# A minibinder for ribosomal RNA small subunit methyltransferase G

Our target was ribosomal RNA small subunit methyltransferase G from Legionella pneumophila.

Target sequence: MIGNTKIKSLLEEGLTAFQLDAIGDLLLDFLLLLNKWNKTYNLTAIRDIETMVSKHLFDSLAILPWIKGNHIIDVGTGPGLPGIPLAIAKPDLQFVLLDSNGKKISFLNEVKRQLNIKNIEPIQIRVENYHPNQGFDTVISRAFSSLEQMIKWTEHLVAQDGLWLAMKGRFPDTELVPIHQTYRVERYAVPGIEGERCCVLINNTNKE

Starting binder: MEEAFERLVDRIYALAKKNPEAFSRFESYYNAYEGIQFTRHLMSPEELERAEREVMEKLEELLRELEAQ

This is the structural model for those sequences.
């Protein structure tokens, strides 16, 4: 009980910095579900809710300014990170949450049902087999070993004017060398996380 | 292999959660393991075995460092 009060306080403090005060209760409900399921299914390495506030929620929300358009896919979403926090923060955008792991998709379907989140679509499929009718404005991923691999295996998903958003822990100088597309790198701090985070925004356009 | 991975994760988390540098390494290795599982069908059996072994070795090394403290 005391732990939940502290967790709610941490959420409120950080959400004010993001100007997202209104979604605190829904984000807390998500963490409670994640923590509950994590005891059985090991959906994440983080074993306590307090740490999840910064390492999962704030880390996810930090990339909001760079989401392009209104059709978004989170490739290799795992337990819905960053996809669920982003969808909660932006209820008018549409998020596809793709993973091939059945336990993770079962969790995401339960989150959708329990929290009544209408703008997410969990899909259990191998990424190379997913052929949607419409490309995505933003393709988010942290599941690939390199930016080149990410582009290779998700280029069929990105809209003509679309954007890849790759979440990285540190500046990926060697991964950028083979990239032919125009890109920029955004460095940012996350409340409750030591050090600097990095994401790479890659346009679906070649460098000239 | 999954049972060994989960035991390592639990043990390392308990020892590293108050050590930011160790925790950052732990997260990197955990995420690498999860990425391998997400892309496993894109690898040959030999590539998959090598990738999993390398991550497991890094996790075991981190645990040994933490236990020596």
């Amino acid at each position: 009980m005391i732990g939940n009060t502290k967790i709610k306080s941490l959420l409120e403090e950080g959400l004010t910095a993001f100007q997202l005060d209104a979604i605190g209760d829904l984000l807390l409900d998500f963490l409670l579900l994640l923590n509950k399921w994590n005891k059985t299914y090991n959906l994440t390495a983080i074993r306590d809710i307090e740490t999840m506030v910064s390492k999962h929620l704030f880390d996810s929300l930090a990339i909001l300014p760079w989401i392009k358009g209104n059709h978004i896919i989170d490739v290799g979403t795992g337990p819905g990170l960053p996809g669920i926090p982003l969808a909660i923060a932006k209820p008018d955008l549409q998020f596809v949450l793709l993973d091939s792991n059945g336990k993770k998709i079962s969790f995401l379907n339960e989150v959708k049902r329990q929290l009544n989140i209408k703008n997410i679509e969990p899909i259990q499929i191998r990424v190379e087999n997913y052929h949607p009718n419409q490309g995505f404005d933003t393709v988010i991923s942290r599941a690939f070993s390199s930016l080149e691999q990410m582009i290779k295996w998700t280029e069929h998903l990105v809209a003509q004017d679309g954007l890849w958003l790759a979440m990285k822990g540190r500046f990926p100088d060697t991964e950028l060398v083979p990239i032919h597309q125009t890109y920029r790198v955004e460095r940012y701090a996350v409340p409750g996380i030591e050090g600097e985070r990095c994401c790479v925004l890659i346009n679906n356009t070649n460098k000239e | 292999m999954e049972e060994a991975f989960e035991r390592l994760v639990d043990r390392i988390y308990a020892l590293a959660k108050k050590n930011p540098e160790a925790f950052s390494r732990f997260e990197s290795y955990y995420n690498a393991y999860e990425g391998i599982q997400f892309t496993r069908h894109l690898m040959s059996p030999e590539e998959l075995e090598r990738a999993e072994r390398e991550v497991m070795e890094k996790l075991e090394e981190l645990l040994r460092e933490l236990e020596a403290q």

Every structure and binding effect you will meet here was predicted by computer, not measured.

## 1. Positions 26 and 38

We began with two changes in the binder's second helix, F to V at position 26 and F to Y at position 38. The predicted outcome was a large loss against the template, our best design at any given point, which here was the starting binder.

F26 had rested on the target's A45, while F38 had nestled among its V75, G76, L98, D99, V127, A143 and F144. The mutant could not be placed reliably. Perhaps valine was too short, or that largely greasy pocket had no room for a hydroxyl, but we could not separate the two.

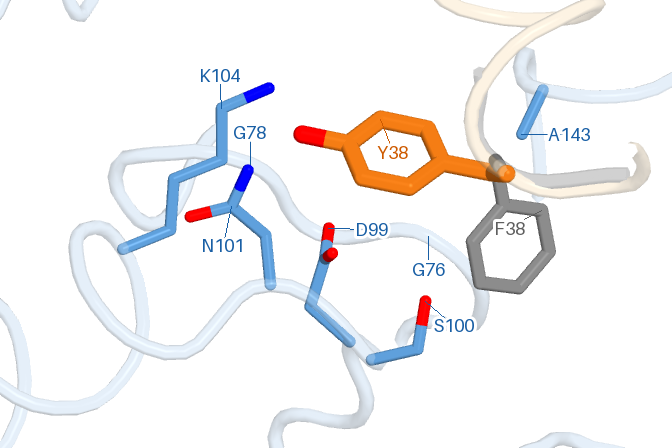
F to Y at position 38, overlaid on the template's pose near target G76, D99 and A143, with the old side chain gray, the new one orange and target residues blue. Only one of the repeated predictions is pictured each time, with dashes for its possible hydrogen bonds; some don't hold up in repeat predictions, and the text doesn't count them.

## 2. Position 13

With Y to I at position 13, the interface was predicted to bind far worse.

From the first helix, Y13 had lain against the target's I46 and R47 and hydrogen bonded to D48. Isoleucine only grazed A45 and R47, and the binder's E6 and E27 lost contacts too. A branched side chain apparently could not cover this loop as a flat ring did.

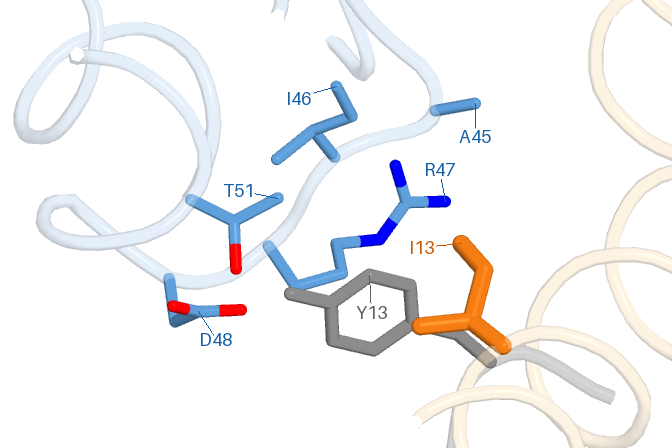
Y to I at position 13, beside target I46, R47 and D48.

## 3. Position 30

Following Y to L at position 30, computed affinity decreased relative to the template.

This second-helix tyrosine had covered the target's T44 and A45, whereas leucine reached only A45. The binder's F26 also slipped off A45, and a new salt bridge from its E27 to the target's R197 did not compensate. The ring's breadth probably mattered.

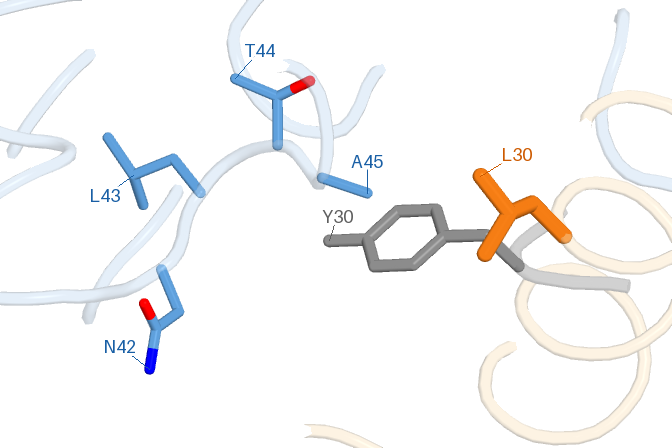
Y to L at position 30, beside target T44 and A45.

## 4. Position 13

In the mutant with Y to K at position 13, modelled recognition was much poorer than in the template.

You might have expected lysine to pair with the target's D48, but no dependable binding arrangement emerged. Plausibly, it gave up the ring's packing while bringing a positive charge close to the target's R47.

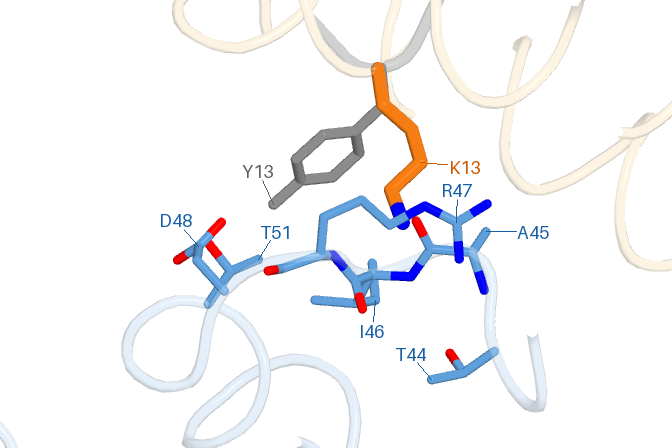
Y to K at position 13, overlaid on the template's pose near target I46, R47 and D48.

## 5. Position 38

Next came F to N at position 38, and the predicted outcome for target engagement was a loss.

Asparagine made a hydrogen bond to the backbone of the target's A143 but surrendered all the phenylalanine's packing. Elsewhere, the binder gained salt bridges to D48 and R197, while its E27 let go of the target's K55. Polar contacts seemed a poor trade for a filled pocket.

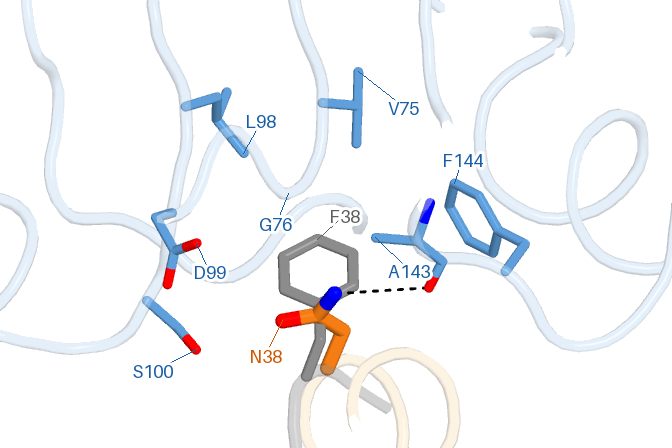
F to N at position 38, among target V75, L98, A143 and F144.

## 6. Position 13

For Y to V at position 13, the interface was expected to bind worse.

Like isoleucine, valine merely brushed the target's A45 and R47, leaving the tyrosine's contacts with I46 and D48 unreplaced. Again, the missing ring was the likely cause. The contacts did not explain why valine suffered less than isoleucine.

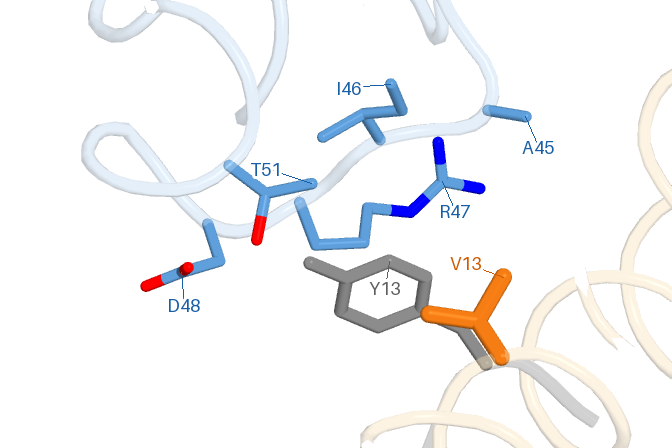
Y to V at position 13, beside target A45, I46 and R47.

## 7. Positions 38 and 41

After F to R at position 38 together with H to N at position 41, predicted affinity fell steeply.

Arginine formed a salt bridge with the target's D99 and a hydrogen bond to the backbone of G76, but the ring's packing was gone. N41 kept the histidine's contact with target R126 and its hydrogen bond to E128, though it no longer packed against E128. Burying a charge at 38 was probably costly, although neither change was tested alone.

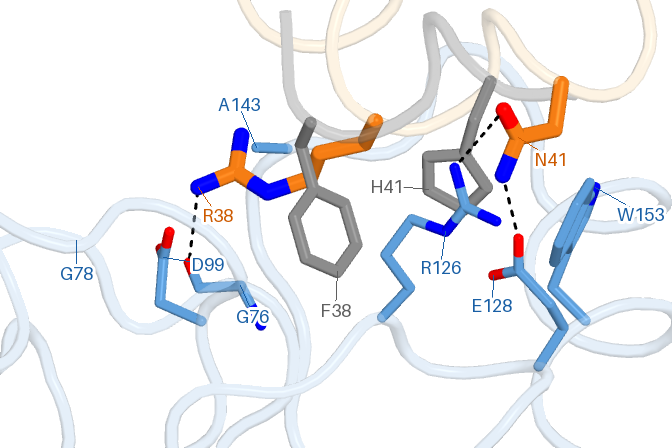
F to R at position 38 and H to N at position 41, with target G76, D99, R126 and E128.

## 8. Position 2

With E to D at position 2, computed recognition was about equal to the template's.

Near the binder's N terminus, E2 had only skimmed the target's K103, and the shorter aspartate made no lasting contact. There was apparently little to lose here, and we kept the template.

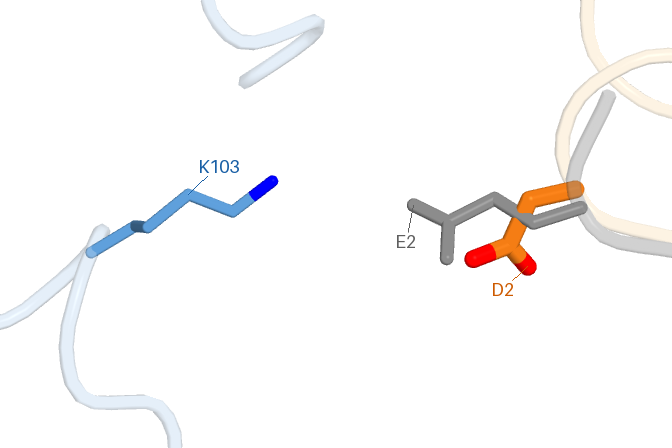
E to D at position 2, near target K103.

## 9. Position 30

The predicted outcome of Y to R at position 30 was a heavy loss.

Where tyrosine had sat on the target's T44 and A45, the arginine mutant gave no trustworthy pose. Taken with leucine, this suggested that these small, uncharged residues suited a broad aromatic face better than an aliphatic or charged chain.

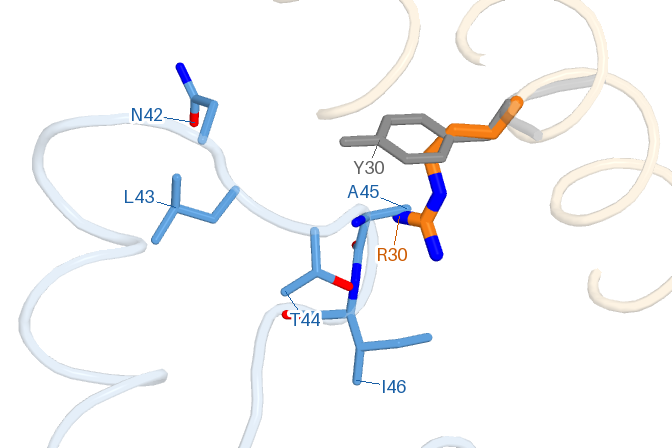
Y to R at position 30, overlaid on the template's pose near target T44 and A45.

## 10. Position 13

For Y to F at position 13, the interface was predicted to bind better.

Removing the hydroxyl cost the hydrogen bond to the target's D48, yet the ring now packed against I46, R47, D48 and T51. The binder also gained salt bridges from K17 to target D48 and from E27 to target R197. So the ring, which isoleucine, valine and lysine all lacked, appeared to be what counted. This mutant became the template.

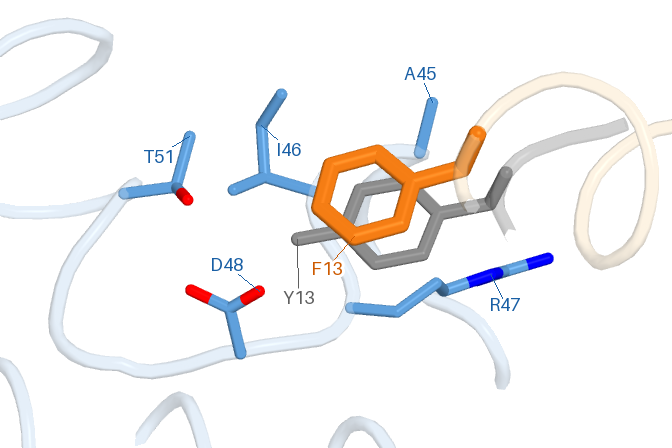
Y to F at position 13, beside target I46, R47, D48 and T51.

## 11. Positions 26 and 38

Following F to Y at position 26 and F to N at position 38, modelled affinity dropped far below that of the new template.

Y26 stayed on the target's A45 and added a hydrogen bond to its backbone, but N38 held nothing steadily, and first-helix contacts thinned. Asparagine had already hurt on its own, so the vacated pocket was a likely contributor. The tyrosine's share remained uncertain.

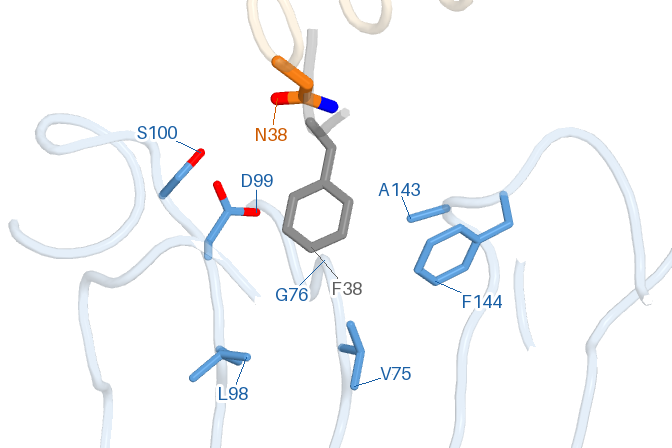
F to N at position 38, among target V75, D99, A143 and F144.

## 12. Position 24

With S to Q at position 24, predicted recognition roughly matched the template's.

This second-helix serine had no stable partner, and the longer glutamine just reached the target's G169. So glancing a contact presumably offered little, and the change was not kept.

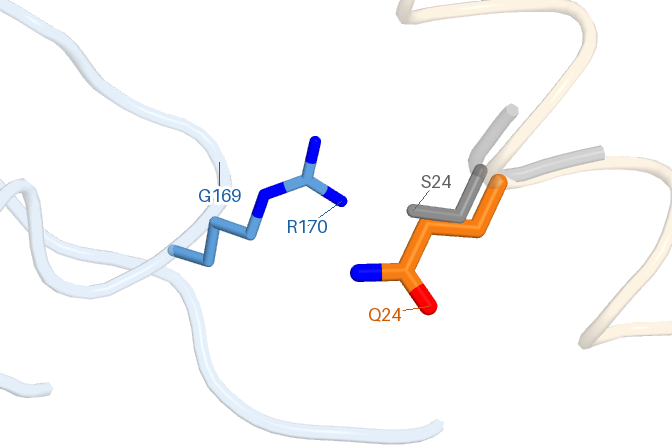
S to Q at position 24, near target G169 and R170.

## 13. Positions 27 and 42

We then had E to P at position 27 with L to V at position 42, and the computed outcome was a severe loss.

E27 had formed salt bridges with the target's K55 and R197, and L42 had leaned on its E128 and W153. The mutant's placement was too uncertain to interpret. Proline removes the charge and tends to disrupt a helix, while valine shortens the reach, so either could have contributed.

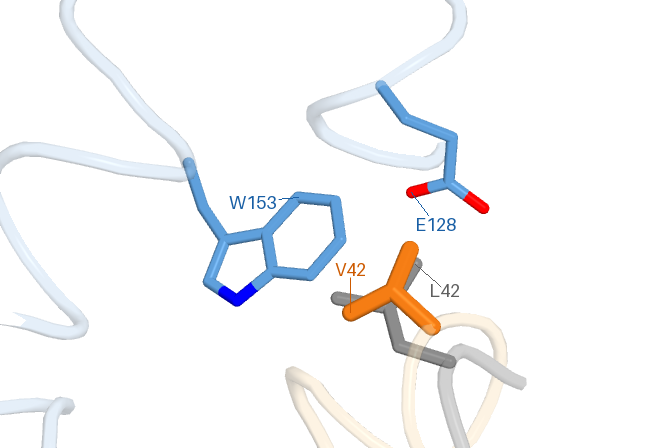
L to V at position 42, near target E128 and W153.

## 14. Position 27

For E to L at position 27, the interface was expected to bind much worse.

Leucine found the target's H56 and D59 but could not replace the salt bridges to K55 and R197. The binder's E6, F13 and F23 each lost a packing contact as well. Since leucine suits a helix, the result pointed to a need for negative charge at this basic patch.

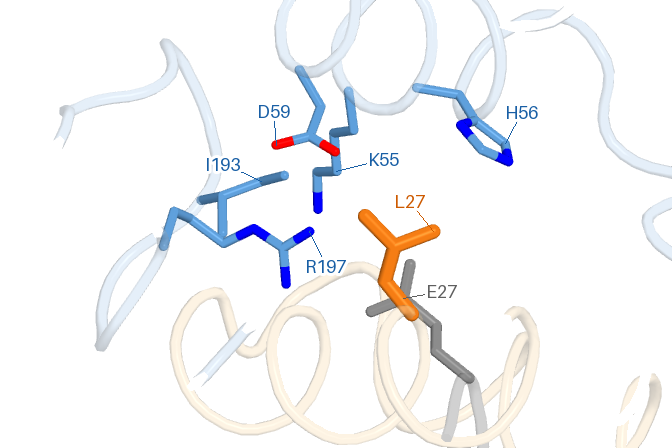
E to L at position 27, among target K55, H56, D59 and R197.

## 15. Positions 6 and 35

Following E to W at position 6 and G to A at position 35, predicted affinity increased over the template's.

In the first helix, E6 had touched the target's N42 and formed a salt bridge with R47. Tryptophan gave up that bridge but spread across N42, T44, A45 and R47. In the second helix, glycine had barely met target A143, whereas alanine's methyl group packed on F144.

Broader packing could explain the gain, as could alanine's greater preference for a helix, but neither change could claim it alone. Both went into the template.

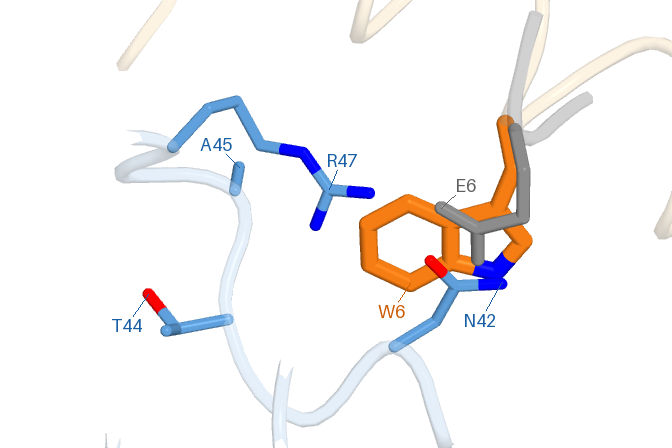
E to W at position 6, beside target N42, T44, A45 and R47.

## 16. Positions 24 and 40

In the mutant with S to Q at position 24 and R to Q at position 40, modelled recognition was about level with the template's.

This time Q24 rested against the target's R170, while position 40 had no steady partner before or after. Both seemed peripheral, and neither change was carried forward.

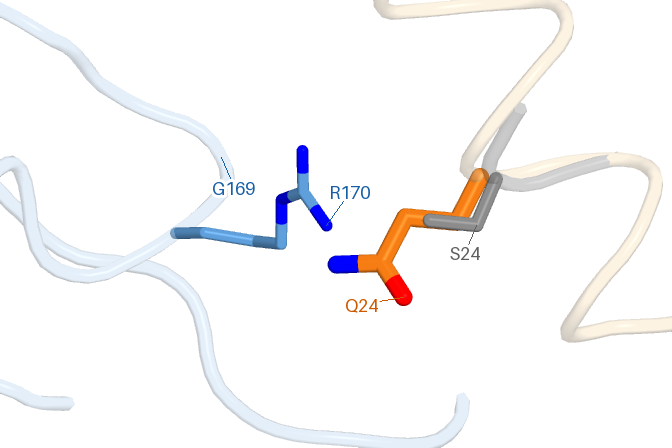
S to Q at position 24, near target G169 and R170.

## 17. Positions 28 and 31

The predicted outcome of S to D at position 28 with N to D at position 31 was essentially no change.

Neither original second-helix residue had held the target. D28 formed a salt bridge with its R170, and D31 grazed its R142, but the binder's E27 lost its bridge to R197. Gain and loss may have cancelled, and the template stayed.

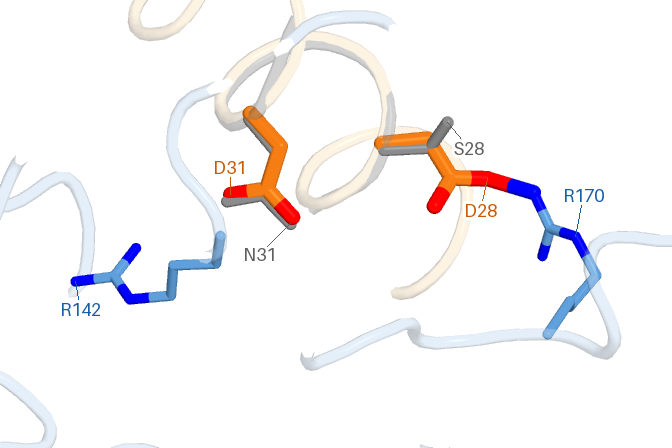
S to D at position 28 and N to D at position 31, near target R142 and R170.

## 18. Position 28

With S to D at position 28 alone, the interface was computed to bind much as the template did.

The salt bridge to the target's R170 formed again, now without costing the one to R197. So cancellation could not be the whole story. An exposed ion pair may barely repay the water it displaces, and we left this change behind.

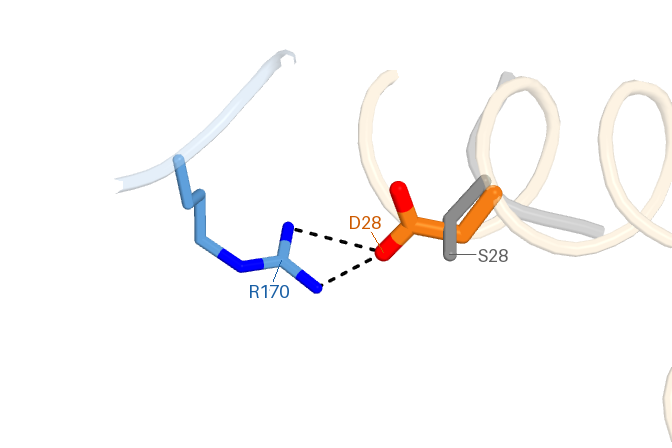
S to D at position 28, near target R170.

## What this target wants from a binder

The best design was mutant 15, carrying E to W at position 6, Y to F at position 13 and G to A at position 35. Its interface was modelled with confidence, and it was predicted to bind far better than the starting binder.

Final binder: MEEAFWRLVDRIFALAKKNPEAFSRFESYYNAYEAIQFTRHLMSPEELERAEREVMEKLEELLRELEAQ

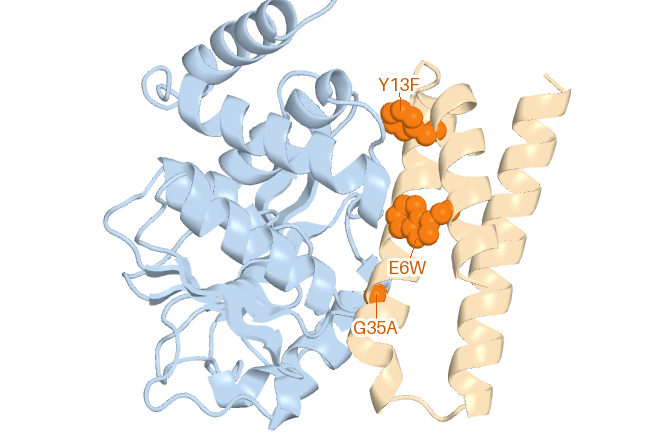
The final complex, with the target pale blue, the binder pale orange and the side chains that differ from the start as orange spheres.

So what did the predictions favor? First, aromatic rings along the target's loop from N42 to D48: F13 and Y30 had direct support, W6 arrived paired with A35, and F26 was never varied alone. Second, phenylalanine at binder position 38, filling the pocket around target V75, L98, V127 and F144. Third, an acid at binder position 27, facing target K55 and R197.

Around these, the binder's A35 packed on target F144, H41 hydrogen bonded to E128, L42 met W153, and D10 and K17 paired with R47 and D48, though their individual worth was not established.

The predictions argued against aliphatic or positively charged replacements for the rings at 13 and 30, polar residues at 38, and removing the charge at 27. Polar changes at 2, 24, 28, 31 and 40 made little difference. In these models, the binder did best with well-fitted rings and one well-placed acid.